Editing a minibinder against a MarR family regulator

The target is a DNA-binding MarR family transcriptional regulator from Chelatococcus.

Target sequence: MTCNDTFLSEIFDVARLIRAHADRRAREHGMSRAQWIILLKLDQQPGLSQQELADLIEVEPISIGRLVDRLADRGLVERRRDPKDRRVWRLHLLPAAEPILRTVLAYRKALLETVTEGIPEEALADLSRTLLTIKNNLAADMPRMRRTADEG

Starting binder sequence: SLLEHMLRGSLEDFKNDKDIYSEEVWQSRIALAEKLLAGEGTEADVDEFFDILARSFRQFFHHFMRN

Structure prediction before any mutation:
Amino acid sequence: MTCNDTFLSEIFDVARLIRAHADRRAREHGMSRAQWIILLKLDQQPGLSQQELADLIEVEPISIGRLVDRLADRGLVERRRDPKDRRVWRLHLLPAAEPILRTVLAYRKALLETVTEGIPEEALADLSRTLLTIKNNLAADMPRMRRTADEG
Amino acid sequence: SLLEHMLRGSLEDFKNDKDIYSEEVWQSRIALAEKLLAGEGTEADVDEFFDILARSFRQFFHHFMRN
């Protein structure tokens, strides 16, 4: 094993630290990244059920209930019964969620500037080309062998 | 090794995920990472770790960043 192990560590670290950055920013607003994702998803798809959200963010049904309860207690989300199946609760954003959603979207838009600060444009372009080459090498090799499942 | 590096970083993140998962899942993820760091895991444990990692990154990058 050579210097190549180091670059794989850096790829992993960058991905992990970007997620950790978002976790810290959400915590500064009294929320978790999971709650931020819930707000984003309900903005895109009003009326998702708690079960659909639990599956989406890969948490247990009791965990989604606690996350939604906290959002509801802050007046950000409300539960409505499904008109076709009264056993199902459907989730909708309330108007108070709008400023928080703007914060989340602004953070997402600005994240690139944060992580690339001090990096010349040419270096970023070179990085992008290098990463694309690595992706293409891996994709070309995958038809010859079983690849690890990527579950969503 | 790369696996040990990934386990150490992931263990830190798992510990900070307490408010996202049930207590049982949260403790199970921590125990898995600690077991592997101690050199006590099976091949199946390593596979489980990478499955958890892939889903966690998909959760964030697909559902938060990509939209």

All structures and binding outcomes here are computed predictions, and none has been measured in the laboratory.

1. The first trial puts glutamine in place of the binder's Phe64, a third-helix residue nestled among the target's Trp36, Ile37, Leu40, Val104, Tyr107 and Arg108. Predicted binding is greatly reduced, and the starting design remains the current lead. The variant has no reliably modelled position on the target. A polar amide is probably a poor substitute for a ring in this largely hydrophobic pocket.

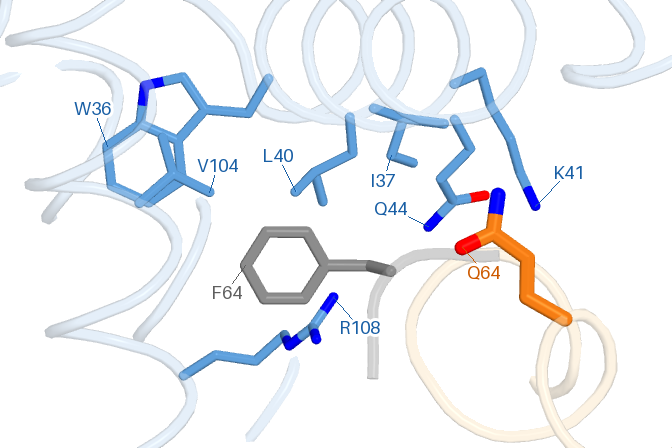
Gln64 overlaid on the earlier design's pose near the target's Trp36, Ile37 and Leu40, with the old side chain gray, the new one orange and target residues blue. Dashes in these pictures mark polar contacts in a single prediction; the description keeps to bonds found in a majority of the models.

2. The binder's third helix takes glutamate in place of Arg58 and alanine in place of Phe60. The arginine forms a salt bridge with the target's Glu58, and the ring rests on the target's Ile18, Arg19 and Ala22. The variant ranks far worse and is dropped. Its placement is too uncertain to read contacts from. Charge repulsion and lost hydrophobic packing could each be responsible.

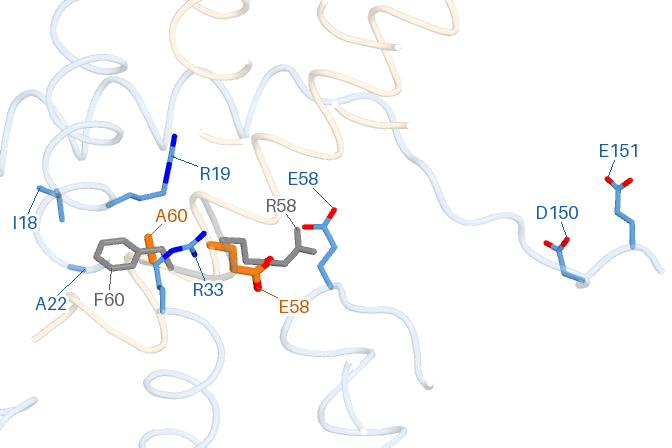
Glu58 and Ala60 of the binder, with the target's Ile18, Arg19, Ala22 and Glu58.

3. Threonine goes in place of the binder's Ser10, which grazes the target's Phe12 and Arg16 from the first helix. Aspartate goes in place of third-helix His63, which hydrogen-bonds to the target's Lys41 and lies against Leu56. The result is expected to be a weaker binder and is not kept. Thr10 stays marginal, while Asp63 makes a salt bridge with Lys41 and touches Ile37 but leaves Leu56. The new charge pair may not repay the loss of the ring, although the two edits cannot be separated.

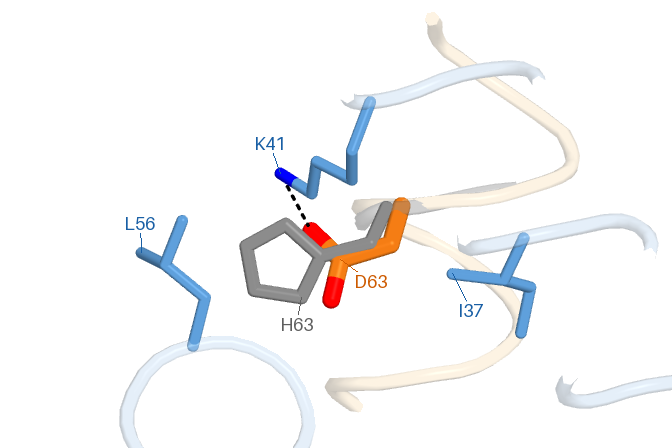
Aspartate in place of the binder's His63, beside the target's Ile37, Lys41 and Leu56.

4. This trial puts aspartate in place of Ile20, in the binder's first loop, against the target's Ser32, Arg33 and Ala34. Predicted binding is essentially unchanged, and the current lead stands. Asp20 hydrogen-bonds to Ser32 and pairs with Arg33, but also approaches the target's negative Asp23. The gains and costs plausibly cancel.

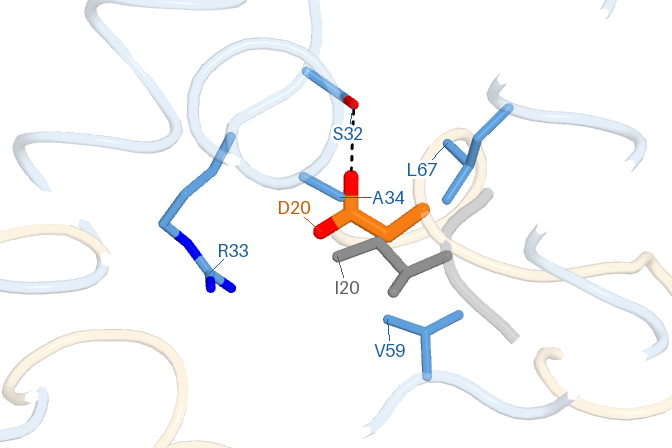
Aspartate in place of the binder's Ile20, near the target's Ser32, Arg33 and Ala34.

5. At the end of the binder's third helix, phenylalanine goes in place of Met65, which touches the target's Arg108 and Leu111. The edit is predicted to be helpful, and the variant becomes the current lead. Phe65 keeps both contacts and also reaches the target's Ile18. A broad, rigid ring may cover this nonpolar patch better than a flexible chain. Elsewhere, the binder's Glu12 gains a salt bridge with the target's Arg16.

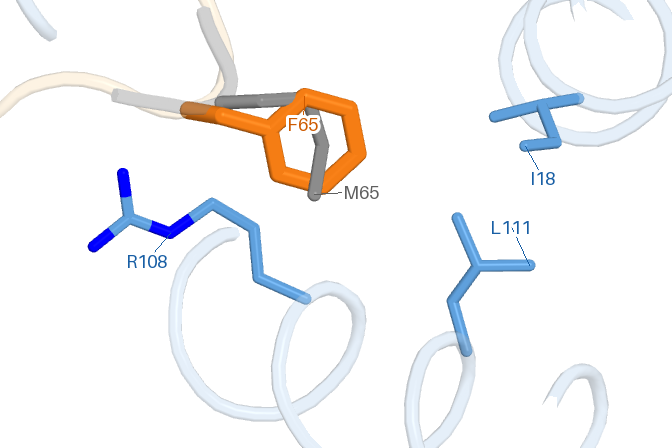
Phenylalanine in place of the binder's Met65, among the target's Ile18, Arg108 and Leu111.

6. The next variant has phenylalanine in place of the binder's Arg55, a third-helix salt-bridge partner of the target's Glu58. It also has methionine in place of Phe65, which lies on the target's Ile18, Arg108 and Leu111. It is far inferior by the score and is discarded. Phe55 touches Glu58 without pairing with its charge, and Met65 falls short of Ile18. The reversal undoes the previous gain, and the missing salt bridge probably adds to the cost.

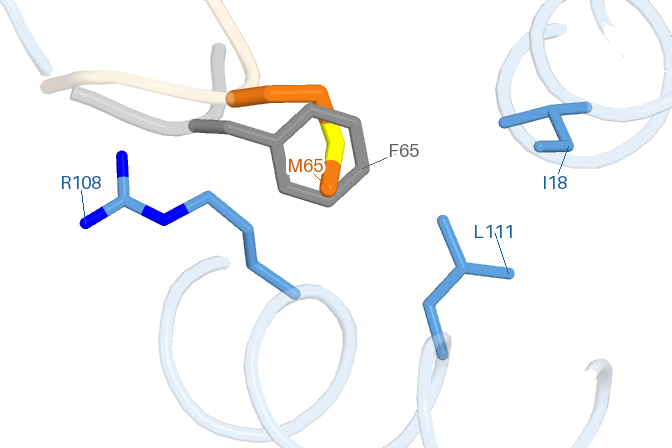
Methionine in place of the binder's Phe65, with the target's Ile18, Arg108 and Leu111.

7. Phenylalanine goes in place of Val25, in the binder's second helix against the target's Glu60. Leucine goes in place of third-helix Gln59, which touches the target's Ile57 and hydrogen-bonds to its backbone. The pair ranks worse and is set aside. Phe25 still meets only Glu60, while Leu59 contacts the target's Ile37, Ile57 and Val59. Leucine cannot satisfy a backbone polar group, which may outweigh its extra packing, but the ring could also be at fault.

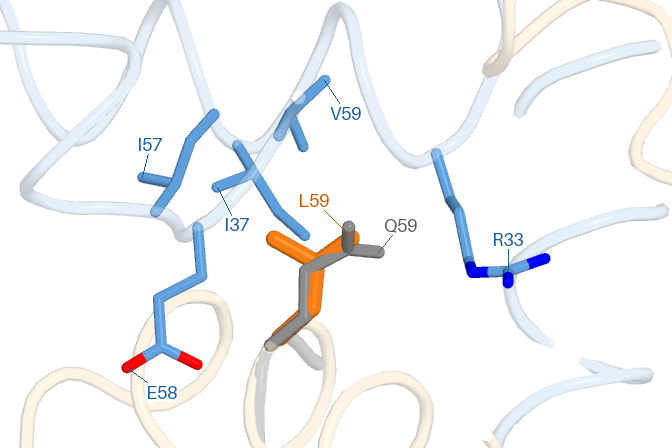
Leucine in place of the binder's Gln59, near the target's Ile37, Ile57 and Val59.

8. Tryptophan goes in place of the binder's loop residue Tyr21, which leans on the target's Val59 and makes a backbone hydrogen bond to Arg66. Aspartate goes in place of the binder's Arg58, the partner of the target's Glu58. Predicted binding is reduced, so neither edit is retained. Trp21 leaves Val59 and adds a backbone bond to the target's Ser63. Asp58 sets one negative charge beside another, a likely liability shared with trial 2, though neither trial isolates it.

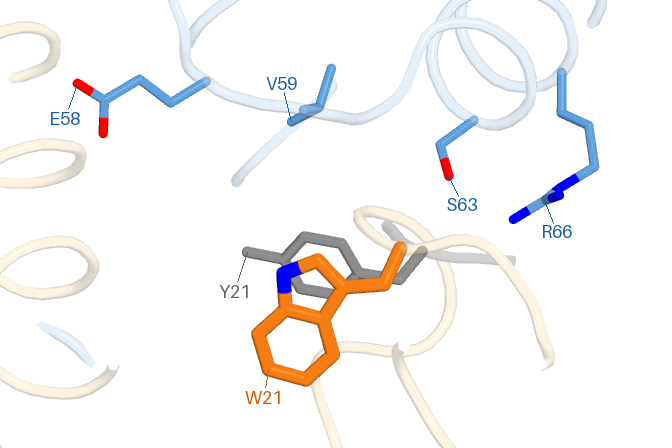
Tryptophan in place of the binder's Tyr21, with the target's Val59, Ser63 and Arg66.

9. Here methionine goes in place of Asp17, a binder loop residue that forms a salt bridge with the target's Arg33 while lying close to Asp23. The variant is expected to be a much weaker binder and is rejected. Met17 merely rests against the target's Arg19, and the binder's Ile20 loses touch with Arg33. Pairing with that arginine apparently matters more than escaping the nearby acid.

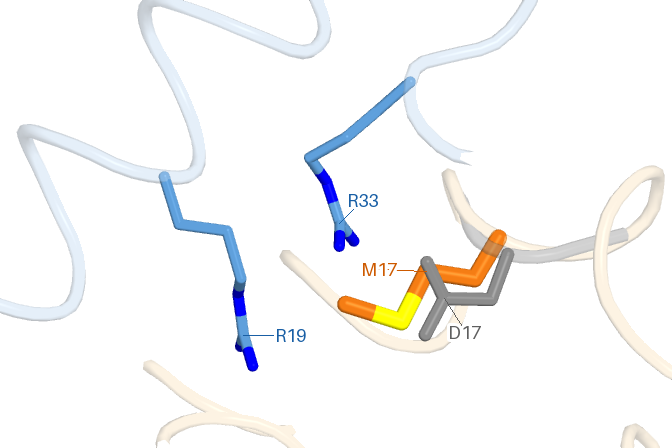
Methionine in place of the binder's Asp17, near the target's Arg19 and Arg33.

10. The binder takes aspartate in place of Glu12, which pairs with the target's Arg16 from the first helix, and histidine in place of Tyr21, which contacts the target's Val59 and Arg66. Together the edits are predicted to be harmful, and the current lead is kept. Asp12 makes no lasting contact, probably because it is too short. His21 gives up Val59, and its backbone bond moves to the target's Ser63. Either loss could account for the decline.

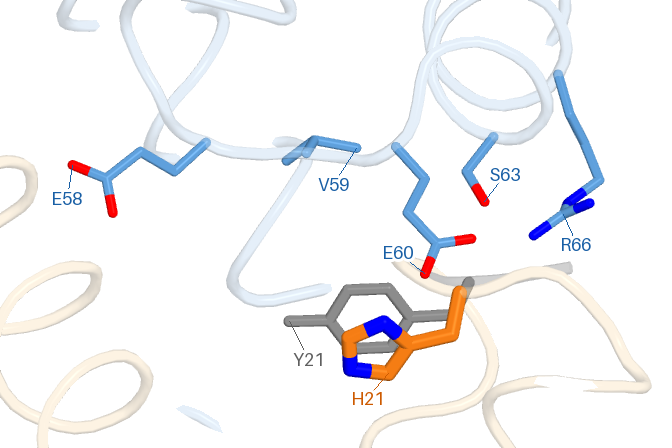
Histidine in place of the binder's Tyr21, with the target's Val59, Ser63 and Arg66.

11. Valine goes in place of the binder's Arg55, which lies against the target's Glu58 and pairs with its charge. The variant is inferior by the score and goes no further. Val55 hardly reaches the glutamate. With no second edit involved, this supports the inference from trial 6 that a long, positive side chain suits the position.

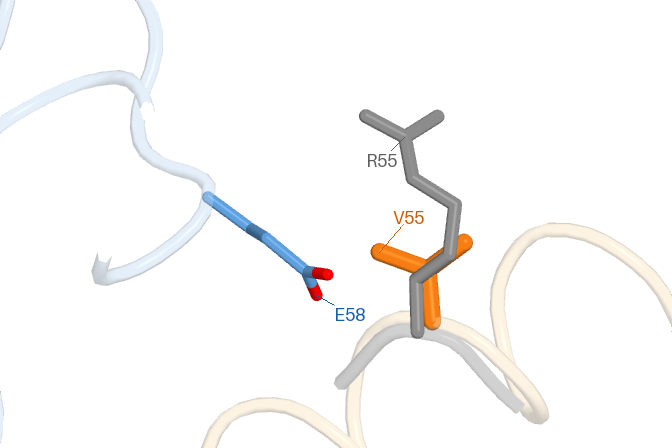
Valine in place of the binder's Arg55, opposite the target's Glu58.

12. This trial puts tryptophan in place of the binder's third-helix Phe57, which sits against the target's Phe12, Ala15, Arg16 and Arg19. It ranks much worse, and Phe57 stays. Trp57 keeps Phe12 and Ala15 but loses both arginines. The larger ring probably cannot settle into the space that phenylalanine fills.

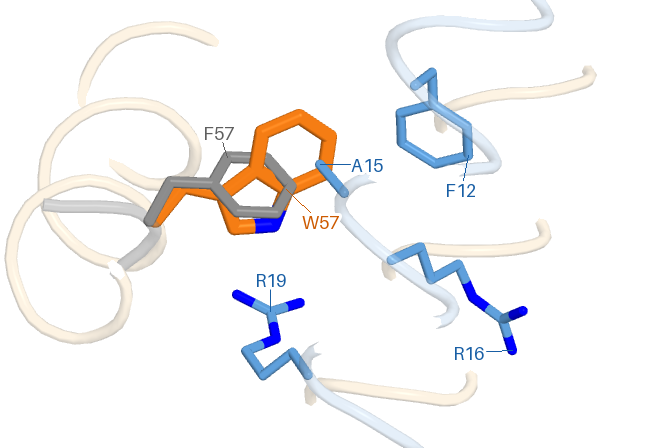
Tryptophan in place of the binder's Phe57, by the target's Phe12, Ala15, Arg16 and Arg19.

13. Glutamate goes in place of both the binder's Asp17, the loop partner of the target's Arg33, and its Ala54, a third-helix residue with no regular target contact. Predicted binding is improved, and this variant becomes the current lead. Glu17 keeps the salt bridge and remains near the target's Asp23, while Glu54 makes no stable contact. The binder's Phe60 gains contact with Arg33, and Phe65 slips off the target's Ile18. A longer acid might pair more comfortably, or Glu54 might support its helix, but the contacts do not settle the cause.

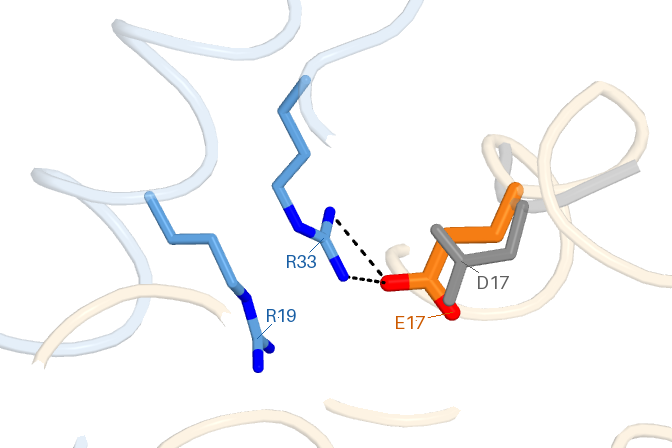
Glutamate in place of the binder's Asp17, near the target's Arg19 and Arg33.

14. Glutamine goes in place of the binder's Phe60, now touching the target's Ile18, Arg19, Ala22 and Arg33. The edit is predicted to be very harmful and is dropped. Gln60 touches Arg19 and hydrogen-bonds to Arg33 but abandons Ile18 and Ala22. One polar bond seems a poor exchange for that hydrophobic cover, in keeping with the alanine variant of trial 2.

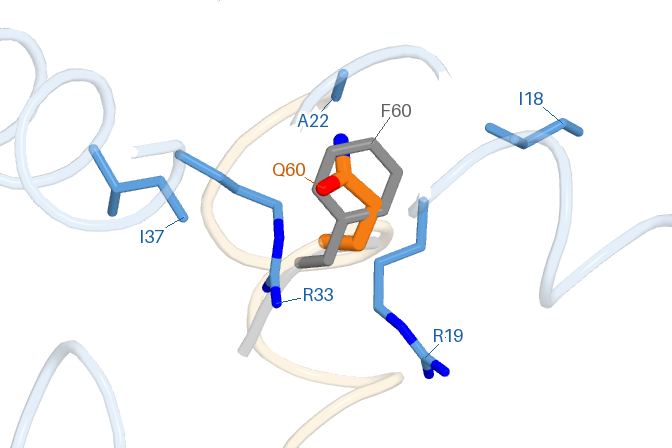
Glutamine in place of the binder's Phe60, among the target's Ile18, Arg19, Ala22 and Arg33.

15. The binder receives tryptophan in place of Tyr21, beside the target's Val59 and Arg66, and arginine in place of third-helix Leu53, which lies on the target's Phe12. Predicted binding is sharply reduced, and the current lead is unchanged. This time Trp21 preserves the tyrosine's contacts. Arg53 leaves Phe12 and brings a positive charge near the target's Arg19, while the binder's Phe57 loses the target's Arg16 and Arg19. Repulsion is the likelier cause, although the arginine is not tested alone.

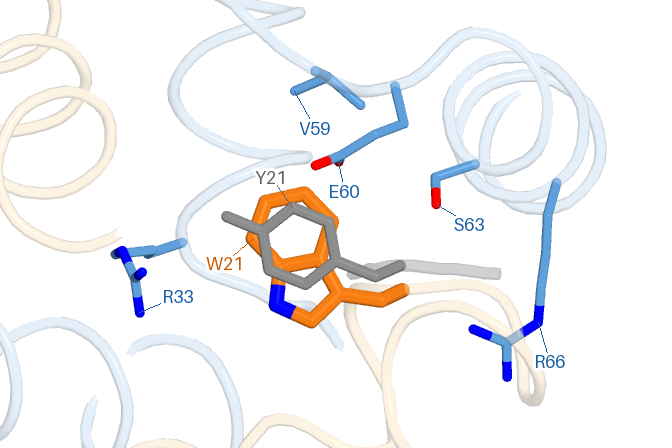
Tryptophan in place of the binder's Tyr21, near the target's Val59, Glu60 and Arg66.

16. Tyrosine goes in place of the binder's Phe60, against the target's Ile18, Arg19, Ala22 and Arg33, and tryptophan in place of its neighbor Phe61, against Ala15 and Ile18. The variant is expected to be a far weaker binder and is not adopted. Tyr60 keeps the same partners, but Trp61 loses Ala15, and the binder's Phe57 separates from the target's Arg16. The snug site may have no room for the hydroxyl, the larger ring, or both.

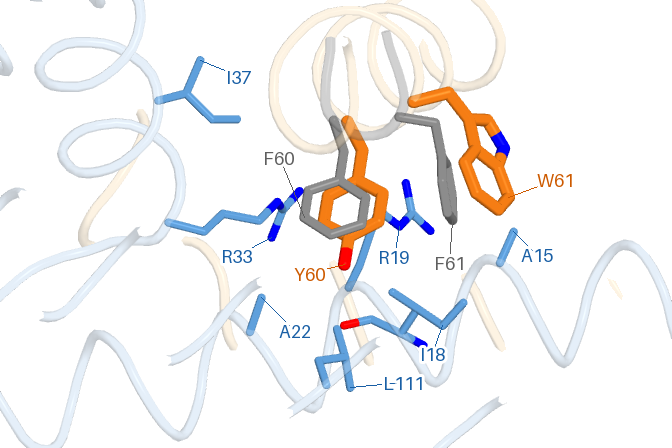
Tyr60 and Trp61 of the binder, with the target's Ala15, Ile18, Arg19 and Ala22.

17. Isoleucine goes in place of the binder's Phe65, which rests on the target's Arg108 and Leu111. Threonine goes in place of terminal Asn67, which makes a backbone hydrogen bond with the target's Gln44. The pair is predicted to be harmless but no real help, so the current lead stays. Ile65 only brushes its partners, and Thr67 meets the target's Lys41. Either the ring is dispensable in this setting or threonine makes up for its loss.

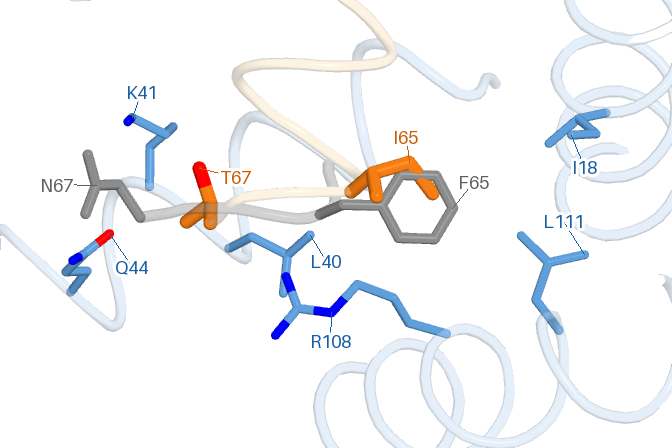
Ile65 and Thr67 of the binder, with the target's Lys41, Gln44, Arg108 and Leu111.

18. In the binder's first helix, proline goes in place of Asp13, which forms salt bridges with the target's Arg16 and Arg19. The variant ranks far worse and is discarded. Pro13 only touches Arg19, and the backbone hydrogen bond from the binder's Gly9 to Arg16 disappears. Proline removes the charge and probably distorts the helix as well.

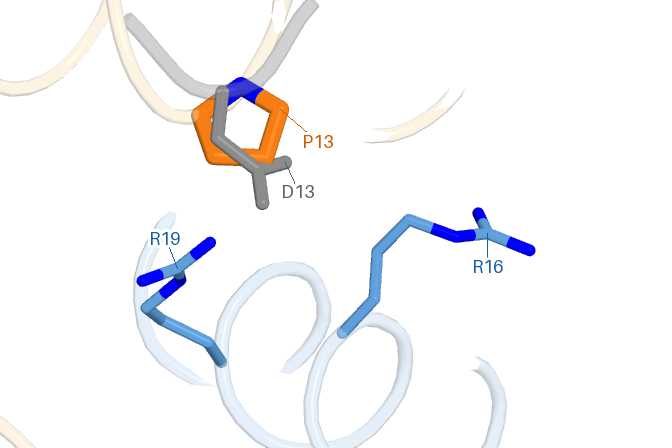
Proline in place of the binder's Asp13, facing the target's Arg16 and Arg19.

19. Phenylalanine goes in place of the binder's Leu3, a first-helix residue with no persistent target contact, and serine in place of Arg66, which skims the target's Lys41 from the binder's tail. The variant is superior by the score and becomes the current lead. Phe3 likewise makes no lasting contact, while Ser66 hydrogen-bonds to Lys41 and makes a backbone bond with the target's Arg108. A small polar residue plausibly suits these positive neighbors better than arginine, though a contribution from Phe3 cannot be excluded.

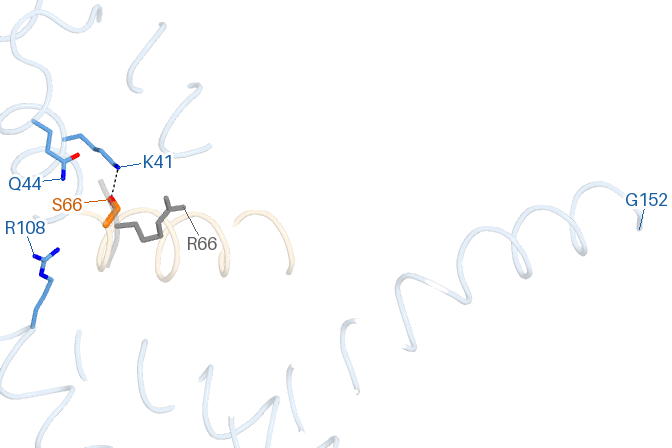
Serine in place of the binder's Arg66, near the target's Lys41, Gln44 and Arg108.

The best design is that of trial 19, which carries Phe3, Glu17, Glu54, Phe65 and Ser66. It is expected to be a much stronger binder than the starting design, and its interface is modelled with confidence.

Final binder sequence: SLFEHMLRGSLEDFKNEKDIYSEEVWQSRIALAEKLLAGEGTEADVDEFFDILERSFRQFFHHFFSN

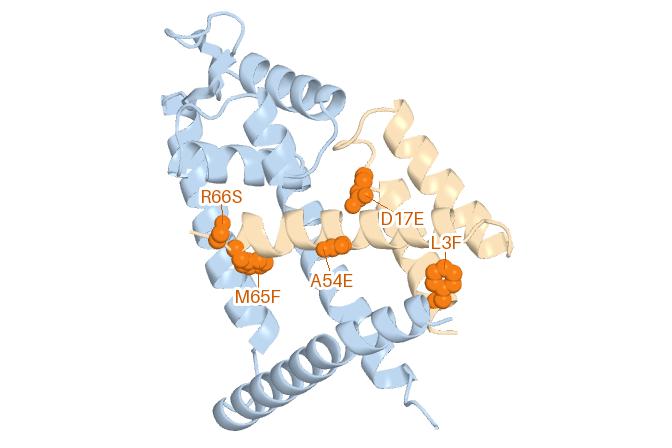
The final complex, with the target pale blue, the binder pale orange and the side chains that differ from the start shown as orange spheres.

Against this target, the predictions favor a row of phenylalanines on the binder's third helix. Phe57 and Phe60 cover the target helix running from Phe12 to Ala22, and Phe64 fills the pocket around the target's Trp36, Ile37 and Leu40. Single edits at each of these three positions are predicted to be very harmful. The binder's Phe61 adds packing, and phenylalanine is preferred to methionine at position 65, although isoleucine is tolerated there alongside Thr67.

Around this core, the predictions favor complementary charges: acids at binder positions 13 and 17 for the target's Arg16, Arg19 and Arg33, and arginine at binder position 55 for the target's Glu58. Paired edits give more tentative support to the binder's Glu12, Tyr21, Arg58, Gln59, His63 and Ser66, while position 20 accepts either isoleucine or aspartate. They argue against polar or oversized residues in the aromatic core, proline at position 13, and new like charges facing the target's Arg19 or Glu58.